# Fitting a nanobody to a nucleotidyltransferase domain

A surface that mixes hydrocarbon with charge poses a double problem: a binder must cover the nonpolar patches without stranding charged groups away from water or a partner. The site considered here, on a nucleotidyltransferase domain-containing protein from Methanomicrobiales, is such a surface, formed by an N-terminal helix, a strand and a loop. All structures and binding effects below are computed rather than measured, and may be mistaken.

Target sequence: MEPDTLCDLEYIKASILYELEGVEAIYLFGSVAQGNFSASSDYDIAVVVKRNPKAYIQKISDIRYALLGKIRRPVDIIILDHEDLAVASPIVYEIVQHNRLIFGRDVLMQLPGTLRNVHPIVMDGATIGYHVGS

Starting nanobody (VHH): EVQLQASGGGFVQPGGSLRLSCAASGAISSINVVGWFRQAPGKEREFVSAISTVYGITHYYADSVKGRFTISRDNSKNTVYLQMNSLRAEDTATYYCAWLRLESPYSEELYWGQGTQVTVSS

Numbering is sequential along each chain and follows no antibody scheme. Target residues are labelled as such; all others belong to the binder's framework or its three binding loops, CDR1 to CDR3. Each step modifies the incumbent, the best design so far.

## Step 1: Phenylalanine in place of Tyr55

Incorporating phenylalanine in place of Tyr55 is predicted to reduce affinity. This CDR2 tyrosine rests against target Ala14 and Leu17, and the variant cannot be placed reliably on the target. Only a hydroxyl is removed, so those nonpolar contacts do not explain the loss.

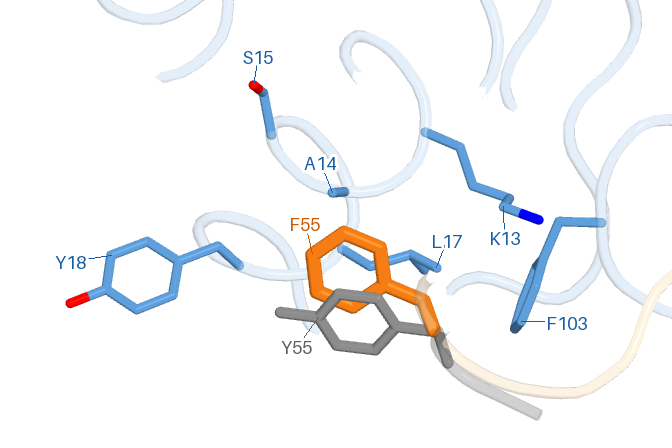
Phenylalanine (orange) replaces Tyr55 (gray) near target Ala14, Leu17 and Phe103 (blue). Dashes in these pictures mark polar contacts in a single prediction; the text goes by what most predictions agree on, which may be fewer bonds.

## Step 2: Histidine in place of Leu100, phenylalanine in place of Tyr106

CDR3 is altered by histidine in place of Leu100 and phenylalanine in place of Tyr106. The modelled grip is thereby loosened. Leu100 lies against target Leu6, while Tyr106 hydrogen-bonds to the backbone of target Gly69. The variant's pose is uncertain, but either a polar ring in a nonpolar contact or the missing hydroxyl could be responsible.

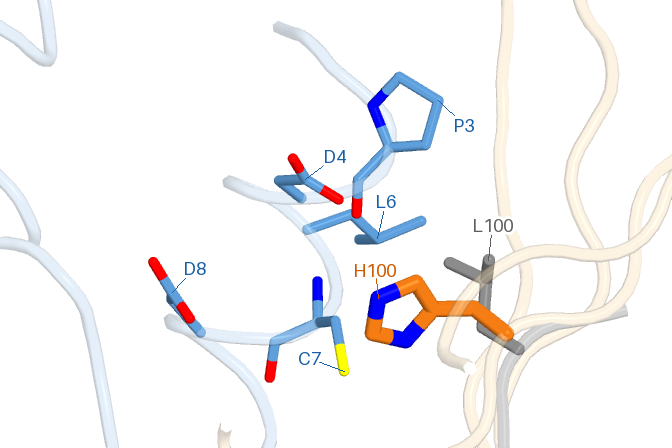
Histidine replaces Leu100 near target Pro3, Leu6 and Cys7.

## Step 3: Valine in place of Tyr55, tyrosine in place of Leu102, phenylalanine in place of Tyr106

Valine in place of Tyr55, tyrosine in place of Leu102 and phenylalanine in place of Tyr106 leave the predicted hold looser than the incumbent's. Leu102 of CDR3 meets target Glu10, where a ring may be too bulky, and position 106 again loses its hydroxyl. No dependable pose emerges, and the three effects cannot be separated.

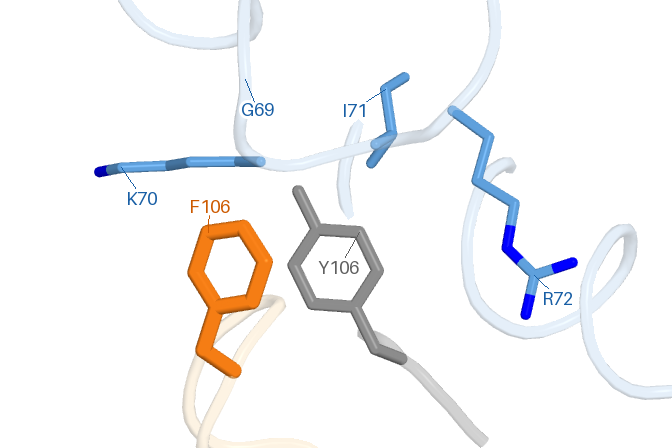
Phenylalanine replaces Tyr106 beside target Gly69, Lys70 and Arg72.

## Step 4: Asparagine in place of Ser52, phenylalanine in place of Val54

Substituting asparagine in place of Ser52 and phenylalanine in place of Val54 reduces computed affinity. In CDR2, Ser52 hydrogen-bonds to target Glu10, and Val54 grazes target Glu10, Lys13 and Ala14. Both replacements are larger and may crowd the helix, although their contacts remain unresolved.

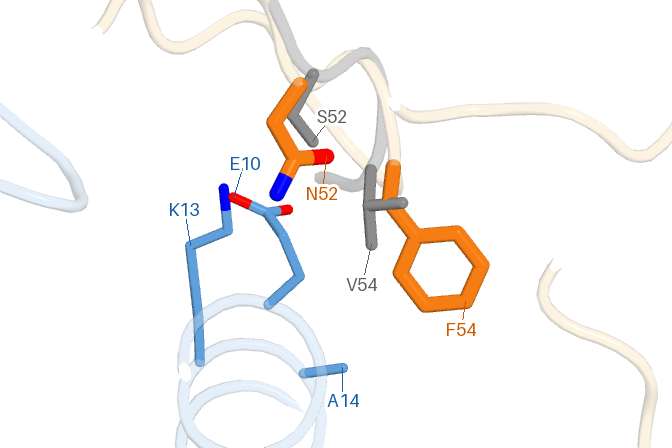
Asparagine and phenylalanine replace Ser52 and Val54 near target Glu10, Lys13 and Ala14.

## Step 5: Glycine in place of Ser30, arginine in place of Tyr106

Incorporating glycine in place of Ser30 and arginine in place of Tyr106 is expected to lower affinity. Ser30 of CDR1 has no lasting contact, whereas Tyr106 leans on target Lys70. Arginine might be repelled by that lysine, but there is no trustworthy pose to confirm it, and the glycine may also matter.

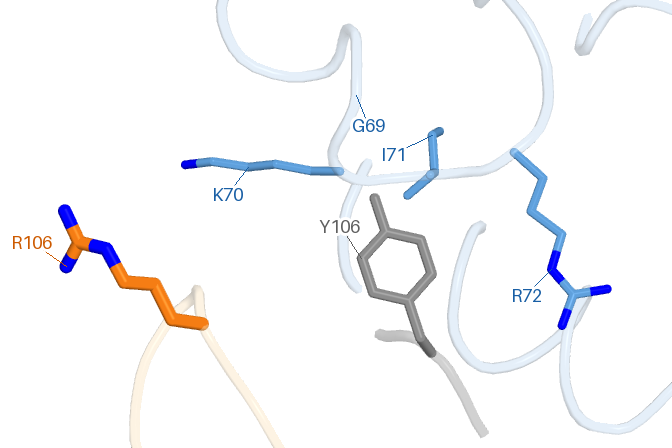
Arginine replaces Tyr106 beside target Gly69, Lys70 and Arg72.

## Step 6: Glycine in place of Ser52, isoleucine in place of Thr58

CDR2 is altered by glycine in place of Ser52 and isoleucine in place of Thr58. The predicted grip slackens, and the starting design remains the incumbent. The original residues hydrogen-bond to target Glu10 and Lys13, respectively. Neither replacement has a hydroxyl, which may be why the variant finds no clear binding position.

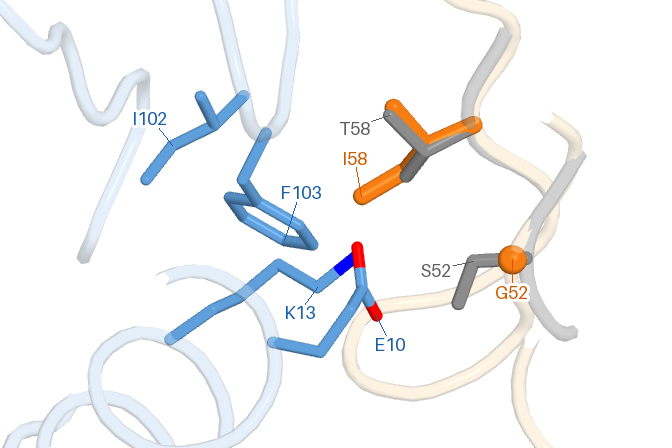
Glycine and isoleucine replace Ser52 and Thr58 near target Glu10, Lys13 and Ile102.

## Step 7: Asparagine in place of Glu108

Asparagine in place of Glu108 leaves the modelled hold tighter, and this variant becomes the incumbent. The CDR3 glutamate has no steady partner, but asparagine settles against target Tyr11. Elsewhere, Ser104 gains a backbone hydrogen bond to that tyrosine, and Tyr60 reaches target Met1. A shorter, neutral side chain plausibly approaches this acid-rich helix more easily.

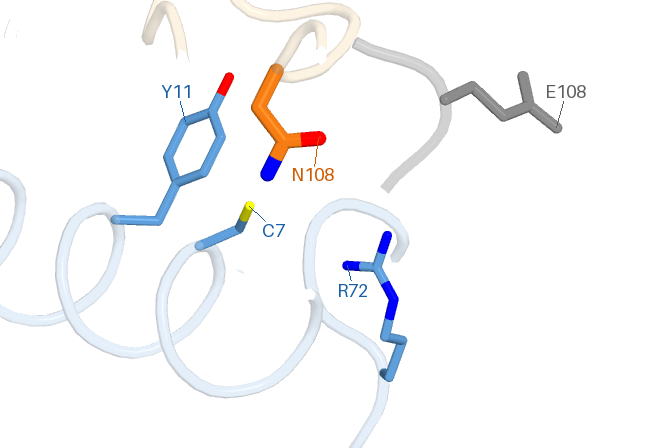
Asparagine replaces Glu108 near target Cys7, Tyr11 and Arg72.

## Step 8: Threonine in place of Ala50, methionine in place of Leu100, glycine in place of Ser107

Substituting threonine in place of Ala50, methionine in place of Leu100 and glycine in place of Ser107 sharply reduces predicted affinity. In the incumbent, Ala50 of CDR2 touches target Leu6, Leu100 meets target Cys7, and Ser107 only brushes target Tyr11. The new arrangement is undetermined; disturbed packing and a floppier CDR3 are both possible causes.

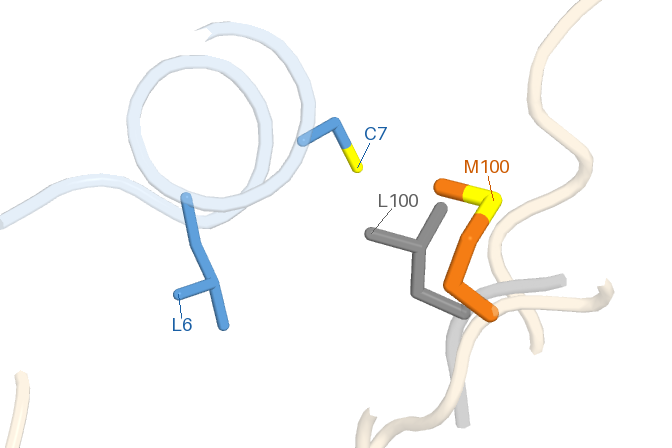
Methionine replaces Leu100 beside target Leu6 and Cys7.

## Step 9: Glutamate in place of Ser52

Incorporating glutamate in place of Ser52 is predicted to reduce affinity greatly. A small hydrogen-bond partner of target Glu10 gives way to a longer side chain bearing the same charge as that residue. No convincing pose results, and repulsion and crowding are reasonable suspects.

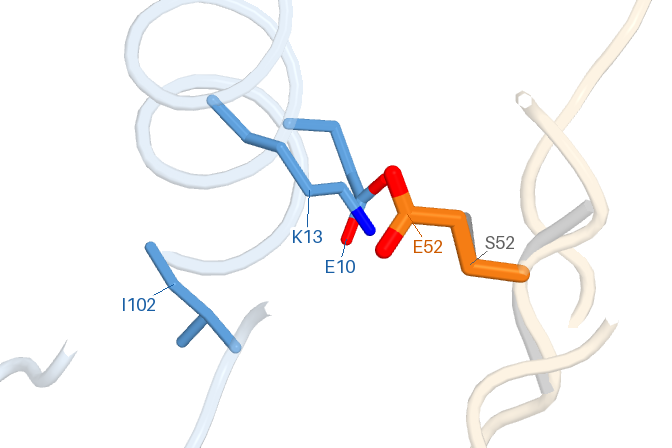
Glutamate replaces Ser52 near target Glu10, Lys13 and Ile102.

## Step 10: Glycine in place of Val54, lysine in place of Leu110

The binder is altered by glycine in place of Val54 and lysine in place of Leu110. Its computed grip is thereby tightened, and both substitutions are kept. Lys110 of CDR3 preserves the leucine's contact with target Pro3 and adds a salt bridge to target Asp4, despite the like charge of target Arg72 nearby. Gly54 gives up the valine's packing and backbone hydrogen bond with target Lys13.

Ser52 now hydrogen-bonds to target Lys13 and Thr58 to the backbone of target Ile102. Leu102 reaches target Cys7, while Tyr60 loses its bond to target Glu10. The salt bridge is an attractive explanation, but neither substitution is tested alone.

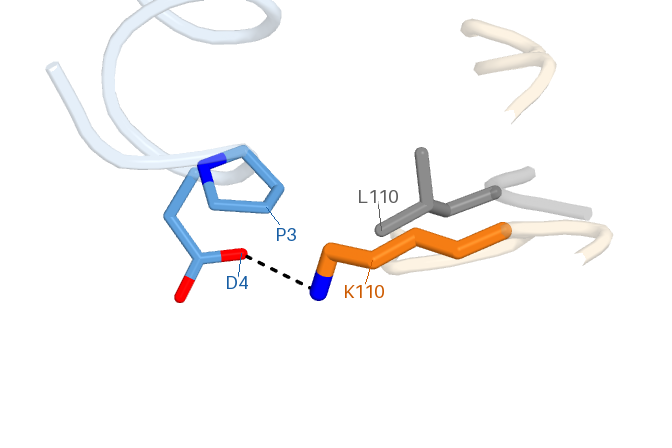
Lysine replaces Leu110 beside target Pro3 and Asp4.

## Step 11: Valine in place of Tyr55, serine in place of Thr58, glycine in place of Ser104

Valine in place of Tyr55, serine in place of Thr58 and glycine in place of Ser104 leave the predicted hold tighter, and all three carry forward. Val55 sheds contacts with target Ala14 and Phe103 but still touches target Leu17. Ser58 and the backbones of Val55 and Gly56 all gain hydrogen bonds to target Lys13. Ser58 retains the bond to the backbone of target Ile102, though Tyr60 no longer touches that residue, and Gly104 retains the backbone bond to target Tyr11.

Smaller side chains may let CDR2 close around the target lysine. Valine at 55 also appears in the rejected step 3, a reminder that a group's outcome need not describe each member.

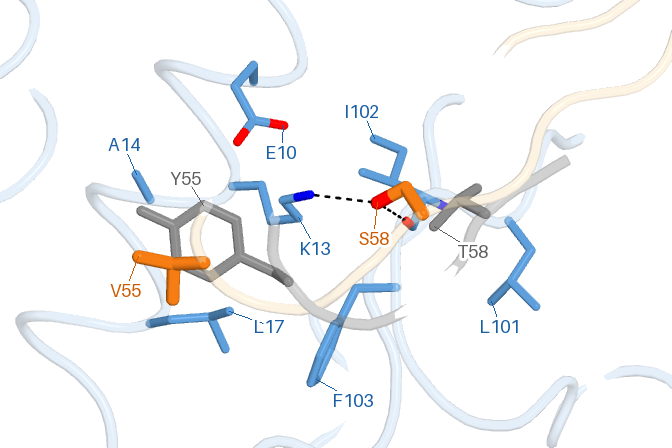
Valine and serine replace Tyr55 and Thr58 near target Lys13, Leu17 and Ile102.

## Step 12: Glycine in place of Ser58, alanine in place of Pro105, tyrosine in place of Asn108

Substituting glycine in place of Ser58, alanine in place of Pro105 and tyrosine in place of Asn108 severely reduces modelled affinity. Ser58 links target Lys13 and Ile102, while Asn108 touches target Cys7 and hydrogen-bonds to target Tyr11. Pro105 merely skims target Gly69 and Lys70, but may stiffen CDR3. With the variant's placement unclear, any of the three could be responsible.

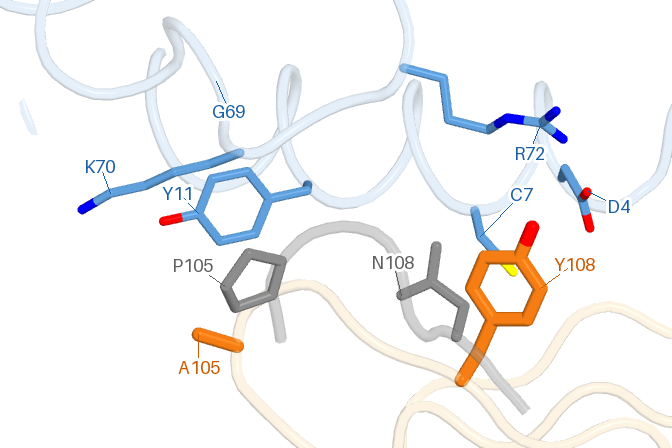
Alanine and tyrosine replace Pro105 and Asn108 near target Cys7, Tyr11, Gly69 and Lys70.

## Step 13: Phenylalanine in place of Ser52

Incorporating phenylalanine in place of Ser52 is expected to cut affinity steeply. A phenyl ring cannot reproduce the serine's hydrogen bond to target Lys13 and probably lacks room, although no reliable pose shows this.

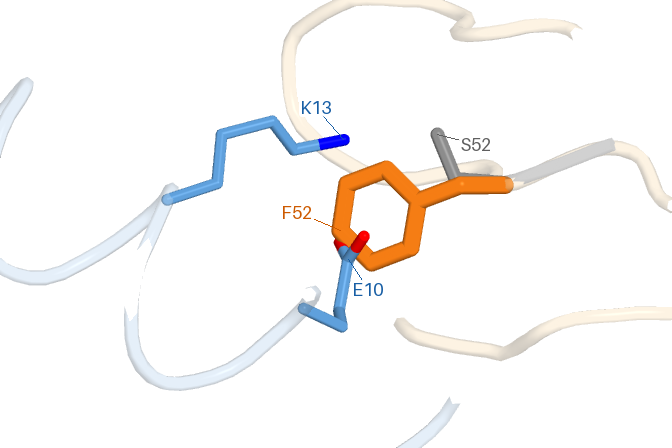
Phenylalanine replaces Ser52 beside target Glu10 and Lys13.

## Step 14: Glutamate in place of Gly104

CDR3 is altered by glutamate in place of Gly104. The predicted grip stays about as it was, so the incumbent stands. The backbone hydrogen bond to target Tyr11 disappears and glutamate finds no stable partner, suggesting that this bond contributes little.

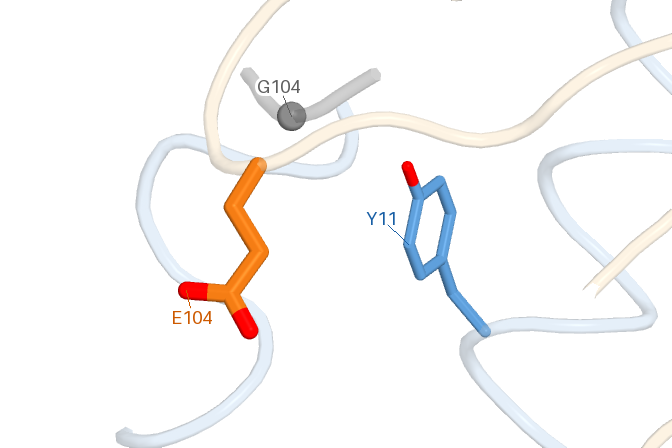
Glutamate replaces Gly104 near target Tyr11.

## Step 15: Isoleucine in place of Val33

Isoleucine in place of Val33 leaves the computed hold essentially unchanged and is not adopted. The larger CDR1 residue keeps its contacts with target Leu6 and Glu10 and adds target Cys7, while Tyr60 regains target Ile102. More contact need not mean higher predicted affinity.

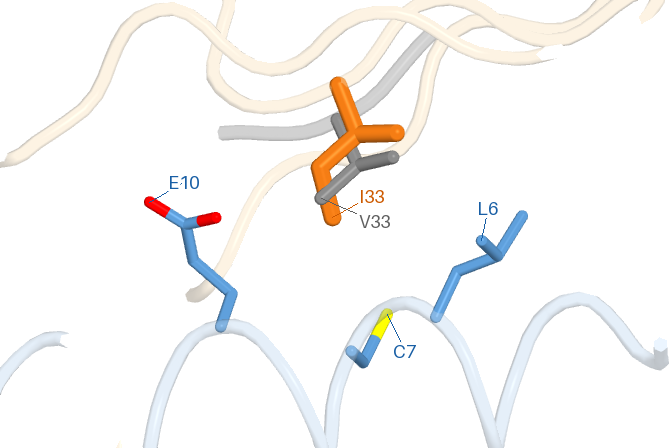
Isoleucine replaces Val33 near target Leu6, Cys7 and Glu10.

## The resulting design

The best design overall comes from step 11 and carries Gly54, Val55, Ser58, Gly104, Asn108 and Lys110. It is predicted to bind far better than the starting nanobody, with moderate confidence in the modelled interface.

Final sequence: EVQLQASGGGFVQPGGSLRLSCAASGAISSINVVGWFRQAPGKEREFVSAISTGVGISHYYADSVKGRFTISRDNSKNTVYLQMNSLRAEDTATYYCAWLRLEGPYSNEKYWGQGTQVTVSS

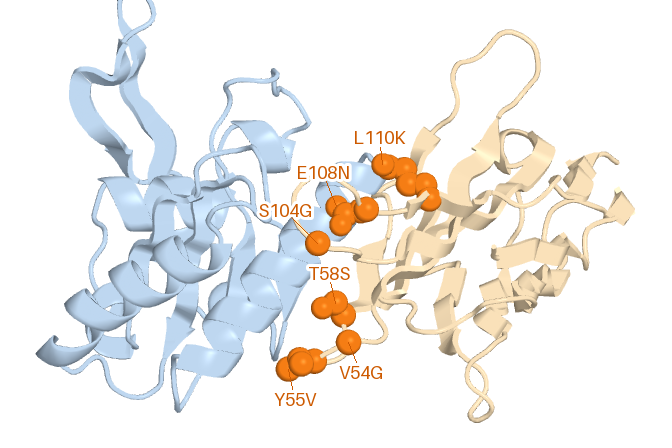
The final complex shows the target in pale blue, the binder in pale orange and the substituted side chains as orange spheres.

## What this target wants from a binder

The predictions favor nonpolar cover for the start of the target helix. Phe37 and Trp112 lie against target Pro3; Val33, Phe47, Ala50, Tyr60 and Leu100 surround target Leu6; and Leu102 spans target Cys7 to Tyr11. Position 33 tolerates isoleucine, while the framework aromatics are untested.

Around this patch, the predictions favor compact polar partners. Serines at 52 and 58, with small residues at 54 to 56, supply hydrogen bonds to target Lys13. Neutral asparagine at 108 suits target Tyr11 and is the only gain traced to a single substitution. Lysine at 110 offers both hydrocarbon for target Pro3 and charge for target Asp4.

The clearest things to avoid are bulk or negative charge at 52. Glutamate at 108 and phenylalanine at 55 are also disfavored. Replacing Leu100 or Tyr106, or removing the hydroxyl at 58, always accompanies weaker predicted binding, although these changes are tested only alongside others.